The target is an acyl carrier protein from Cystobacterineae.

Target sequence: MASNIPIDEIGREVRAIIAGALRRPVEQVPLTASLESGLGIDSLAMIEINIALEERFRFAMPEMTSPAEANLQTVEDLARFVAAQLDLQKRRAG

Starting binder, a nanobody: QVQLVESGGGLVQPGGSLRLSCAASGFTIAVYEMTWVRQAPGKGPEWIADIYGDDIVNRDDSTKGRFTISRDNAKNTLYLQMTSLKPEDTALYYCTALTISDLVTGSPSDYRGPGTQVTVSS

Co-folded model of the target and the binder:
């Protein structure tokens, strides 16, 4: 079962994972950045990011290849999606 | 814009059957937990069943064996097949999805549609 991780820590880790996948400094990946139009995250980058998120937070990301599939606009939206998925999977395991 | 729209309700006699639909737009239903809920006048909500991936959980003992949740990912639509309907099944039926729209308490929030009325009466 995944531990309770504060949302601000999830946000920092998500920013770092995106920055790594895009080979950019984390300062260029603020929570307000648009995933598609601002950061240009394509399907390959999204797959790399999902793998890193699964490893970091020890959960199963739903199958998706674009942020639009989960109605994710910004980096913050992705962080909140991860938090929601961790909570959902904890509830279903318990 | 995320939207859930239920349909398929109506007036049906006891013992009858109905299939409710919940059409989703603005997101892919496969990435979220989807739930059917009903609420009769003067009562609190009753969670019927949820589906996430291949995992189905039936929450309401009174509808187990009579109501079946399913989804069609190609049509982005959630279904509730209801059989052996009884007067006590009369309620507003709506679907919900776990969305990212509200994390104020650190918990996920549900998005819901306006519902479809099911009335079981002879």
């Amino acid at each position: 079962m995944a531990s309770n991780i504060p949302i601000d820590e999830i946000g920092r880790e998500v920013r770092a994972i995106i920055a790594g996948a895009l080979r950019r400094p984390v300062e260029q990946v603020p929570l307000t950045a648009s995933l598609e139009s601002g950061l240009g995250i394509d399907s390959l980058a999204m797959i790399e990011i999902n793998i890193a998120l699964e490893e970091r937070f020890r959960f199963a990301m739903p199958e998706m290849t674009s942020p639009a599939e989960a109605n994710l606009q910004t980096v913050e939206d992705l962080a909140r999606f991860v938090a929601a998925q961790l909570d959902l999977q904890k509830r279903r395991a318990g | 814009q995320v939207q859930l729209v239920e349909s398929g309700g109506g007036l049906v006699q006891p013992g009858g059957s109905l299939r409710l639909s919940c059409a989703a737009s603005g997101f892919t239903i496969a990435v979220y937990e989807m739930t059917w809920v009903r609420q009769a006048p003067g009562k609190g909500p009753e969670w019927i069943a949820d589906i996430y991936g291949d995992d189905i959980v039936n929450r309401d003992d009174s509808t187990k064996g009579r109501f079946t949740i399913s989804r069609d990912n190609a049509k982005n639509t959630l279904y509730l097949q209801m059989t052996s309907l009884k007067p006590e099944d009369t309620a507003l039926y709506y679907c919900t999805a776990l969305t990212i729209s509200d994390l104020v308490t650190g918990s996920p929030s549900d998005y819901r549609g306006p519902g479809t009325q099911v009335t079981v009466s002879s």

The site on the target combines a helical face from Asp77 to Arg92 with the loops and short helix from Ala60 to Leu72. Numbering is sequential along each chain, with no antibody scheme. All structures and outcomes here are computed predictions, not measurements, and real binding may differ.

Q: Consider E33R in CDR1, where Glu33 rests against target Leu88 and forms salt bridges with Arg91 and Arg92. Does it raise, lower, or preserve predicted binding?

A: It lowers it sharply, leaving no reliable pose. The likely cause is a positive side chain facing the target's arginines, turning attraction into repulsion.

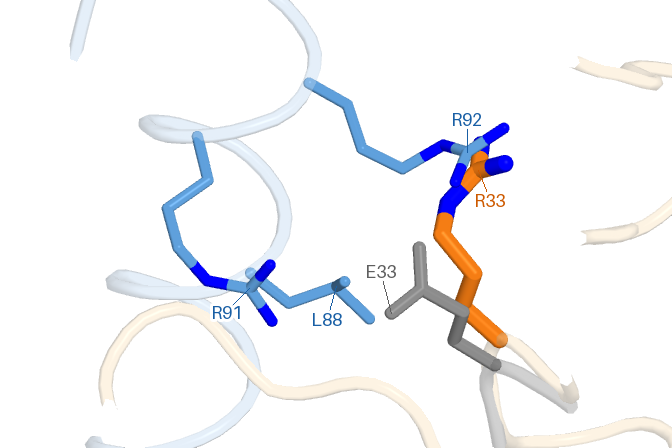
E33R is overlaid on the earlier pose, with the old side chain gray, the new one orange, and target Leu88, Arg91 and Arg92 blue. Dashes in these pictures mark polar contacts in a single prediction; the discussion ignores those that don't recur across predictions.

Q: Binder Val31 nestles against target Pro62, Met64 and Ala70, its backbone hydrogen-bonded to Gln85. After V31F, together with E33F at the salt-bridging glutamate, is binding expected to be more or less avid?

A: Far less, it seems, with no dependable pose. Crowding at 31, lost charge at 33, or both could be responsible.

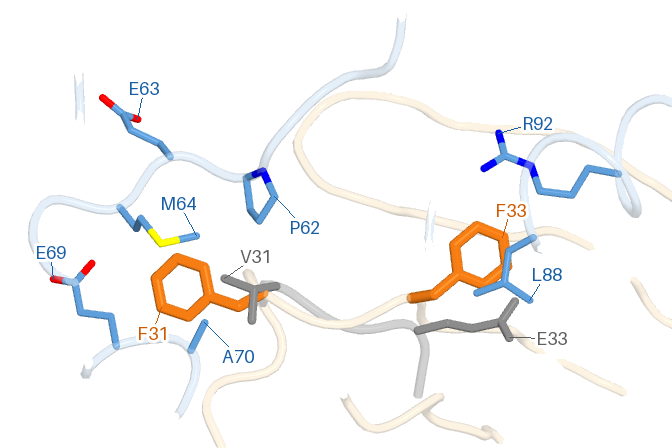
V31F and E33F appear with target Pro62, Met64, Ala70, Leu88 and Arg92.

Q: In CDR2, Tyr52 hydrogen-bonds to target Gln85 and Gln89 and lies against Leu88 and Arg92, while binder Arg59 has no steady contact. Do Y52D and R59D reduce the predicted hold?

A: Yes, greatly, and the pose becomes uncertain. Aspartate is probably too short to replace the tyrosine, though neither substitution is isolated.

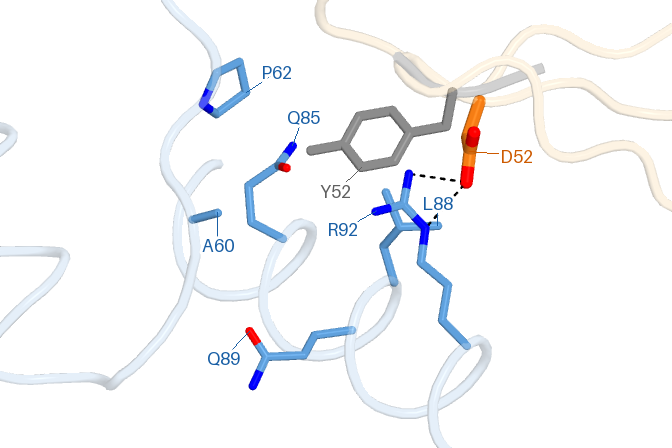
Y52D appears with target Gln85, Leu88, Gln89 and Arg92.

Q: Consider T28S in CDR1, where Thr28 touches target Glu69 and shares a backbone-to-backbone hydrogen bond with it. Does this raise, lower, or preserve predicted binding?

A: It raises it, and Ser28 is carried forward. Serine lacks threonine's methyl group but makes the same contacts, so these do not explain the gain.

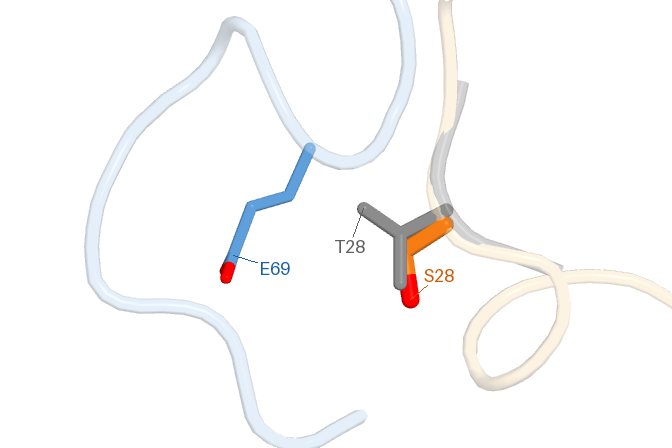
T28S appears beside target Glu69.

Q: Binder Val31 meets target Pro62, Met64 and Ala70, and Tyr111 in CDR3 hydrogen-bonds to target Asn71. After V31Y and Y111F, is modelled binding more or less avid?

A: Much less than for the best design so far, and no trustworthy pose emerges. Added bulk at 31 or the missing hydroxyl at 111 could each contribute.

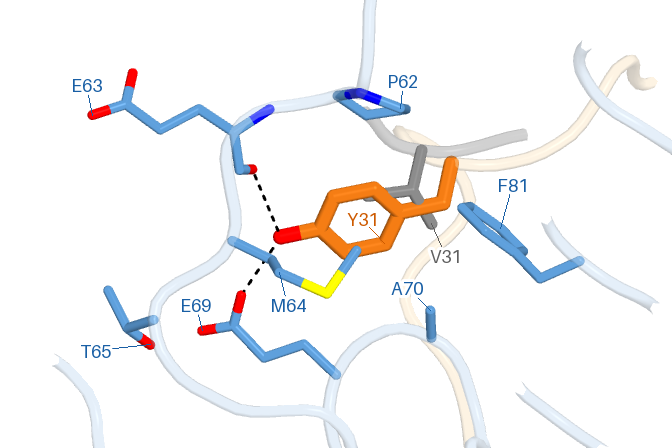
V31Y appears with target Pro62, Met64, Ala70 and Phe81.

Q: With Ser28 in place, V31F and E33F again replace the valine by target Met64 and the glutamate by target Arg91 and Arg92. Do they reduce the predicted hold?

A: Yes, severely, again without a reliable pose. Ser28 evidently cannot rescue this pair.

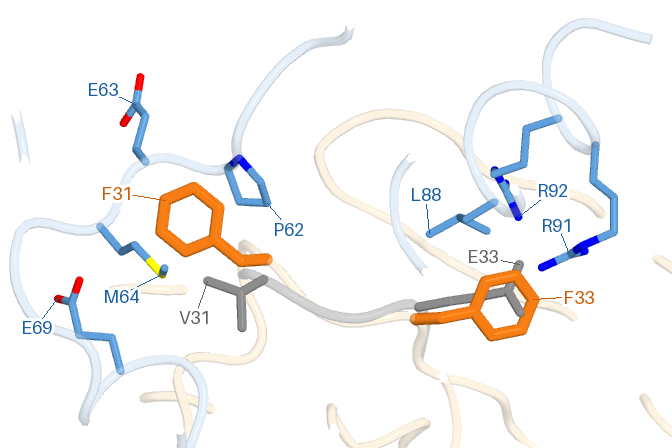
V31F and E33F are overlaid on the earlier pose near target Pro62, Met64, Arg91 and Arg92.

Q: Consider Y32E in CDR1, where Tyr32 leans on target Ala70 and Phe81 and hydrogen-bonds to the Ala70 backbone. Does it raise, lower, or preserve computed binding?

A: It lowers it steeply, and the binder cannot be placed with confidence. A carboxylate probably suits this nonpolar patch much less than a ring does.

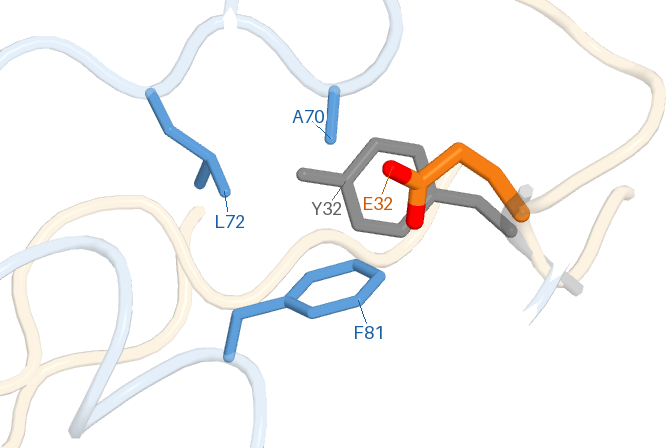
Y32E is overlaid on the earlier pose near target Ala70, Leu72 and Phe81.

Q: Ile56 in CDR2 only grazes target Arg92. After I56P, is binding expected to be more or less avid?

A: More avid, it seems, so Pro56 joins Ser28 in the best design so far. It makes no lasting target contact. Proline may stiffen the loop helpfully, but that is conjecture.

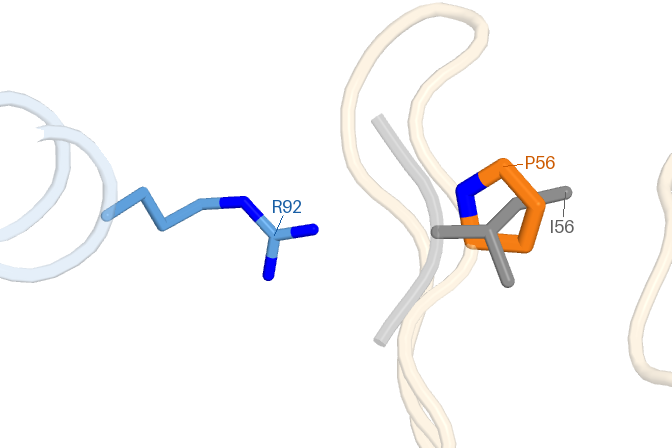
I56P appears with target Arg92.

Q: Leu103 in CDR3 sits against target Ala84. Does L103W reduce the modelled hold?

A: Yes, drastically, and no convincing pose remains. Tryptophan may be too large to fit against the helix.

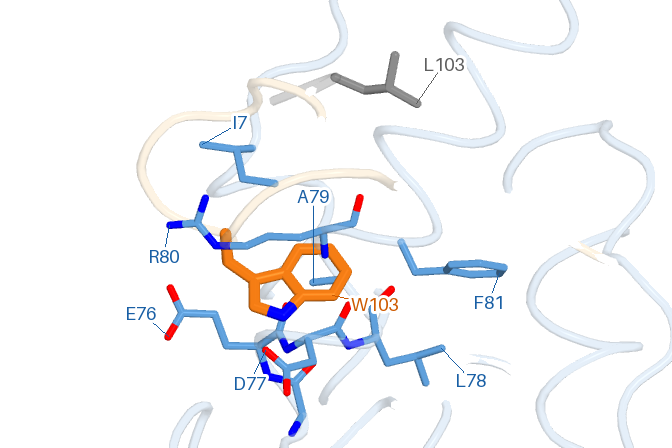
L103W is overlaid on the earlier pose near target Asp77, Arg80 and Phe81.

Q: Consider E33W with I100A. Binder Glu33 pairs with target Arg91 and Arg92, and Ile100 in CDR3 touches target Arg80. Do they raise, lower, or preserve predicted binding?

A: They lower it greatly. Trp33 hydrogen-bonds to target Gln85 and covers Leu88, Gln89 and Arg92, while binder Ala100 still reaches Arg80. However, the salt bridges from 33 vanish, and binder Tyr52 loses its packing on Leu88 and Arg92. The new contacts seem a poor exchange, though I100A may share the blame.

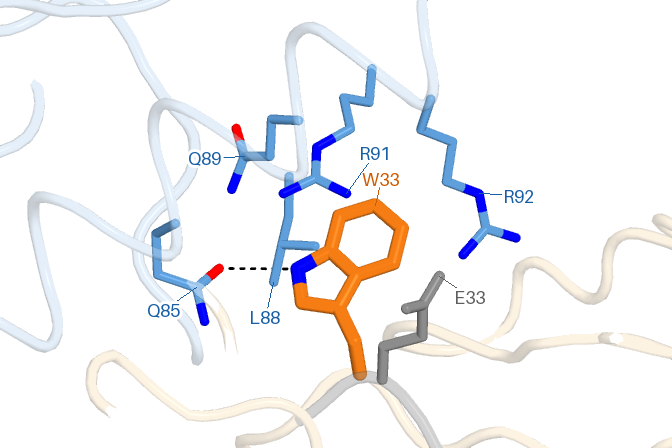
E33W appears with target Gln85, Leu88, Gln89, Arg91 and Arg92.

Q: Ala30 in CDR1 has no steady partner on the target. After A30R, is computed binding more or less avid?

A: Apparently neither, and the substitution is not kept. Arg30 forms a salt bridge with target Glu69 and a hydrogen bond to the Glu63 backbone. Binder Ser28 and Val31 lose packing on Glu69 and Met64 respectively, perhaps cancelling the benefit.

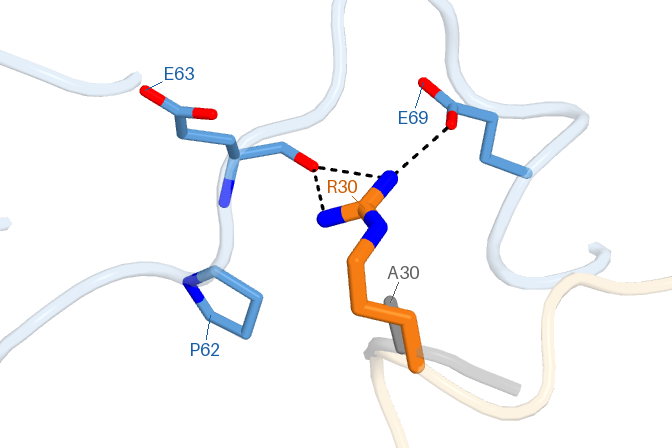
A30R appears with target Pro62, Glu63 and Glu69.

Q: Binder Tyr32 contacts target Ala70 and Phe81, and binder Leu103 contacts Ala84. Do Y32F and L103V reduce the predicted hold?

A: No, it stays about the same, and neither is kept. Phe32 loses the hydrogen bond but retains the packing, while Val103 only brushes Ala84. This suggests that the ring at 32 matters more than its hydroxyl.

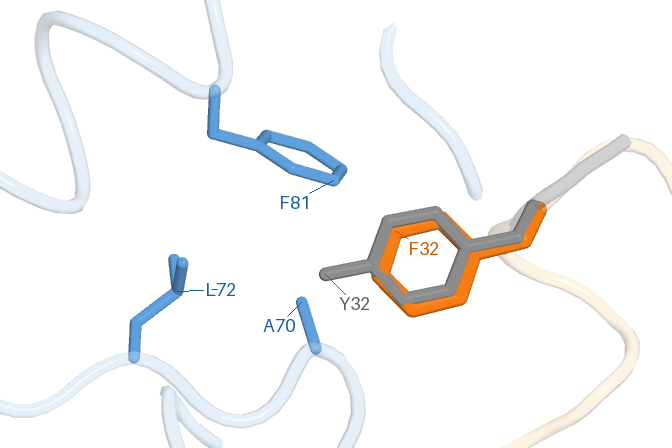
Y32F appears with target Ala70, Leu72 and Phe81.

Q: Consider D50N with T105A. Asp50 in CDR2 forms a salt bridge with target Arg92, and Thr105 in CDR3 skims target Arg80. Do they raise, lower, or preserve modelled binding?

A: They lower it sharply, and the pose changes. Asn50 has no stable contact, and Ala105 just reaches target Arg15. The lost charge is the likelier cause, but this trial cannot separate the two.

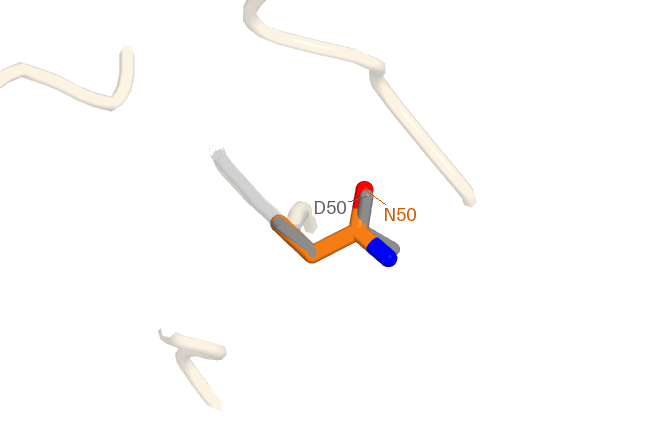
D50N is shown with the old binder overlaid on the new pose and no target residue close enough to draw.

Q: Ile51 in CDR2 makes only glancing contact with target Arg92. After I51E, is binding expected to be more or less avid?

A: Far less, it seems, with no dependable pose. The contacts do not explain this. This position usually faces a nanobody's core, so a charge may unsettle the fold.

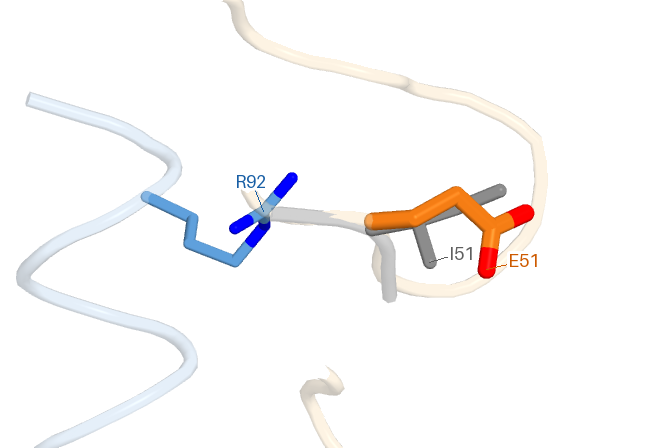
I51E is overlaid on the earlier pose near target Arg92.

Q: Binder Ala30 lacks a steady contact, and Leu103 rests on target Ala84. Do A30K and L103I reduce the predicted hold?

A: No, it becomes firmer, and both are carried forward. Lys30 forms a salt bridge with target Glu69, to which binder Ser28 gains a hydrogen bond. Ile103 fits against target Asp77, Arg80, Phe81 and Ala84, although binder Ile100 loses its packing on Arg80 and binder Tyr111 its bond to Asn71. Since Arg30 also bridges to Glu69 without a net gain, the broader packing at 103 may matter, but neither substitution is tested alone.

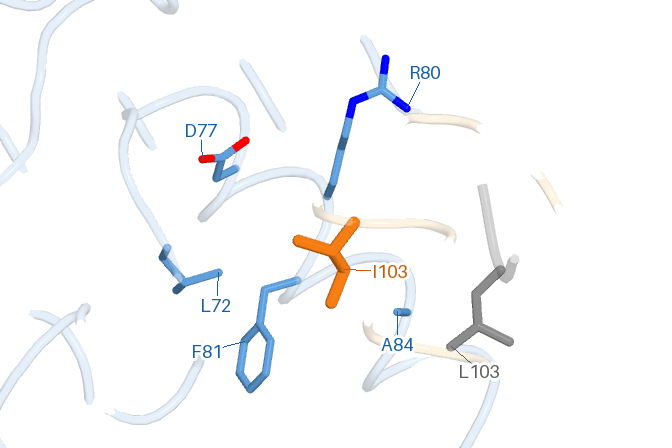
L103I appears with target Asp77, Arg80, Phe81 and Ala84, the old binder overlaid on the new pose.

Q: Consider V31F alone, replacing the valine against target Pro62, Met64 and Ala70. Does it raise, lower, or preserve predicted binding?

A: It lowers it greatly. Phe31 additionally reaches target Glu63, Glu69 and Phe81, but binder Ser28 loses its packing and added hydrogen bond with Glu69, and binder Tyr32 loses Phe81. The ring seems to gain contacts at its neighbours' expense.

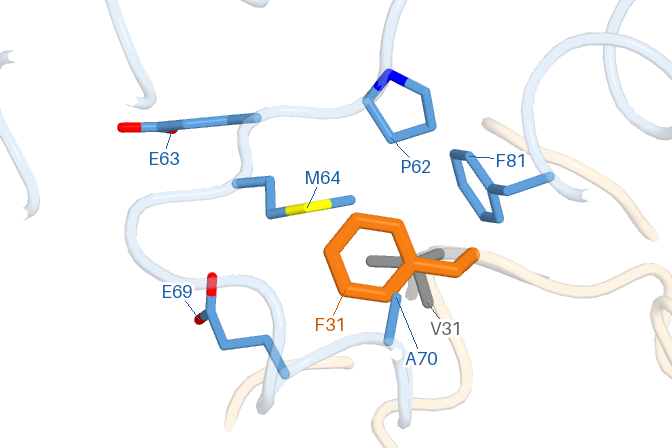
V31F appears with target Pro62, Glu63, Met64, Glu69, Ala70 and Phe81.

Q: Binder Tyr52 now hydrogen-bonds to target Gln85 and lies against Leu88 and Arg92. After Y52L, is modelled binding more or less avid?

A: Much less, it seems. Leu52 keeps the packing but cannot make the hydrogen bond, and binder Glu33 loses its salt bridge to target Arg91. Nonpolar contact alone appears insufficient here.

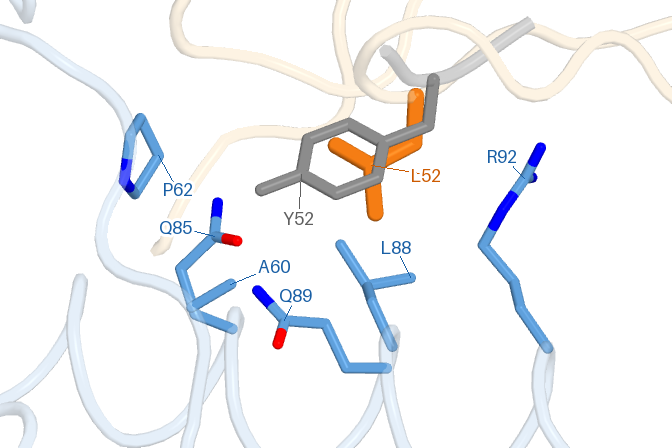
Y52L appears with target Gln85, Leu88, Gln89 and Arg92.

The best design overall carries T28S, A30K, I56P and L103I. It ranks far above the start in predicted binding, with a confidently modelled interface.

Its sequence: QVQLVESGGGLVQPGGSLRLSCAASGFSIKVYEMTWVRQAPGKGPEWIADIYGDDPVNRDDSTKGRFTISRDNAKNTLYLQMTSLKPEDTALYYCTALTISDIVTGSPSDYRGPGTQVTVSS

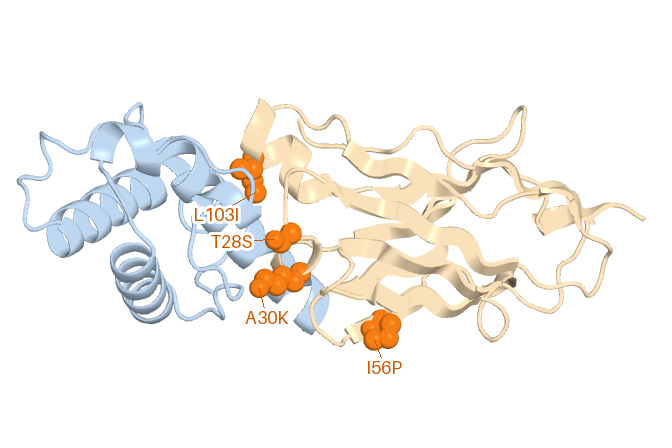
The final complex shows the target in pale blue, the binder in pale orange, and side chains that differ from the start as orange spheres.

The predictions favor a binder that meets target Arg91 and Arg92 with acidic side chains: Glu33 pairs with both, and Asp50 and Asp55 with Arg92. Beside these, they favor tyrosine at binder position 52, which combines packing with a hydrogen bond to target Gln85. The target's nonpolar surface is best served by a compact valine at 31, an aromatic ring at 32 and a medium aliphatic side chain at 103. Binder Ile103 is favored together with Lys30, which joins Ser28 at target Glu69, and Pro56 helps without steady contact. The predictions argue against bulky rings at binder positions 31 and 103, negative charge at 32 or 51, and giving up the acids at 33 and probably 50.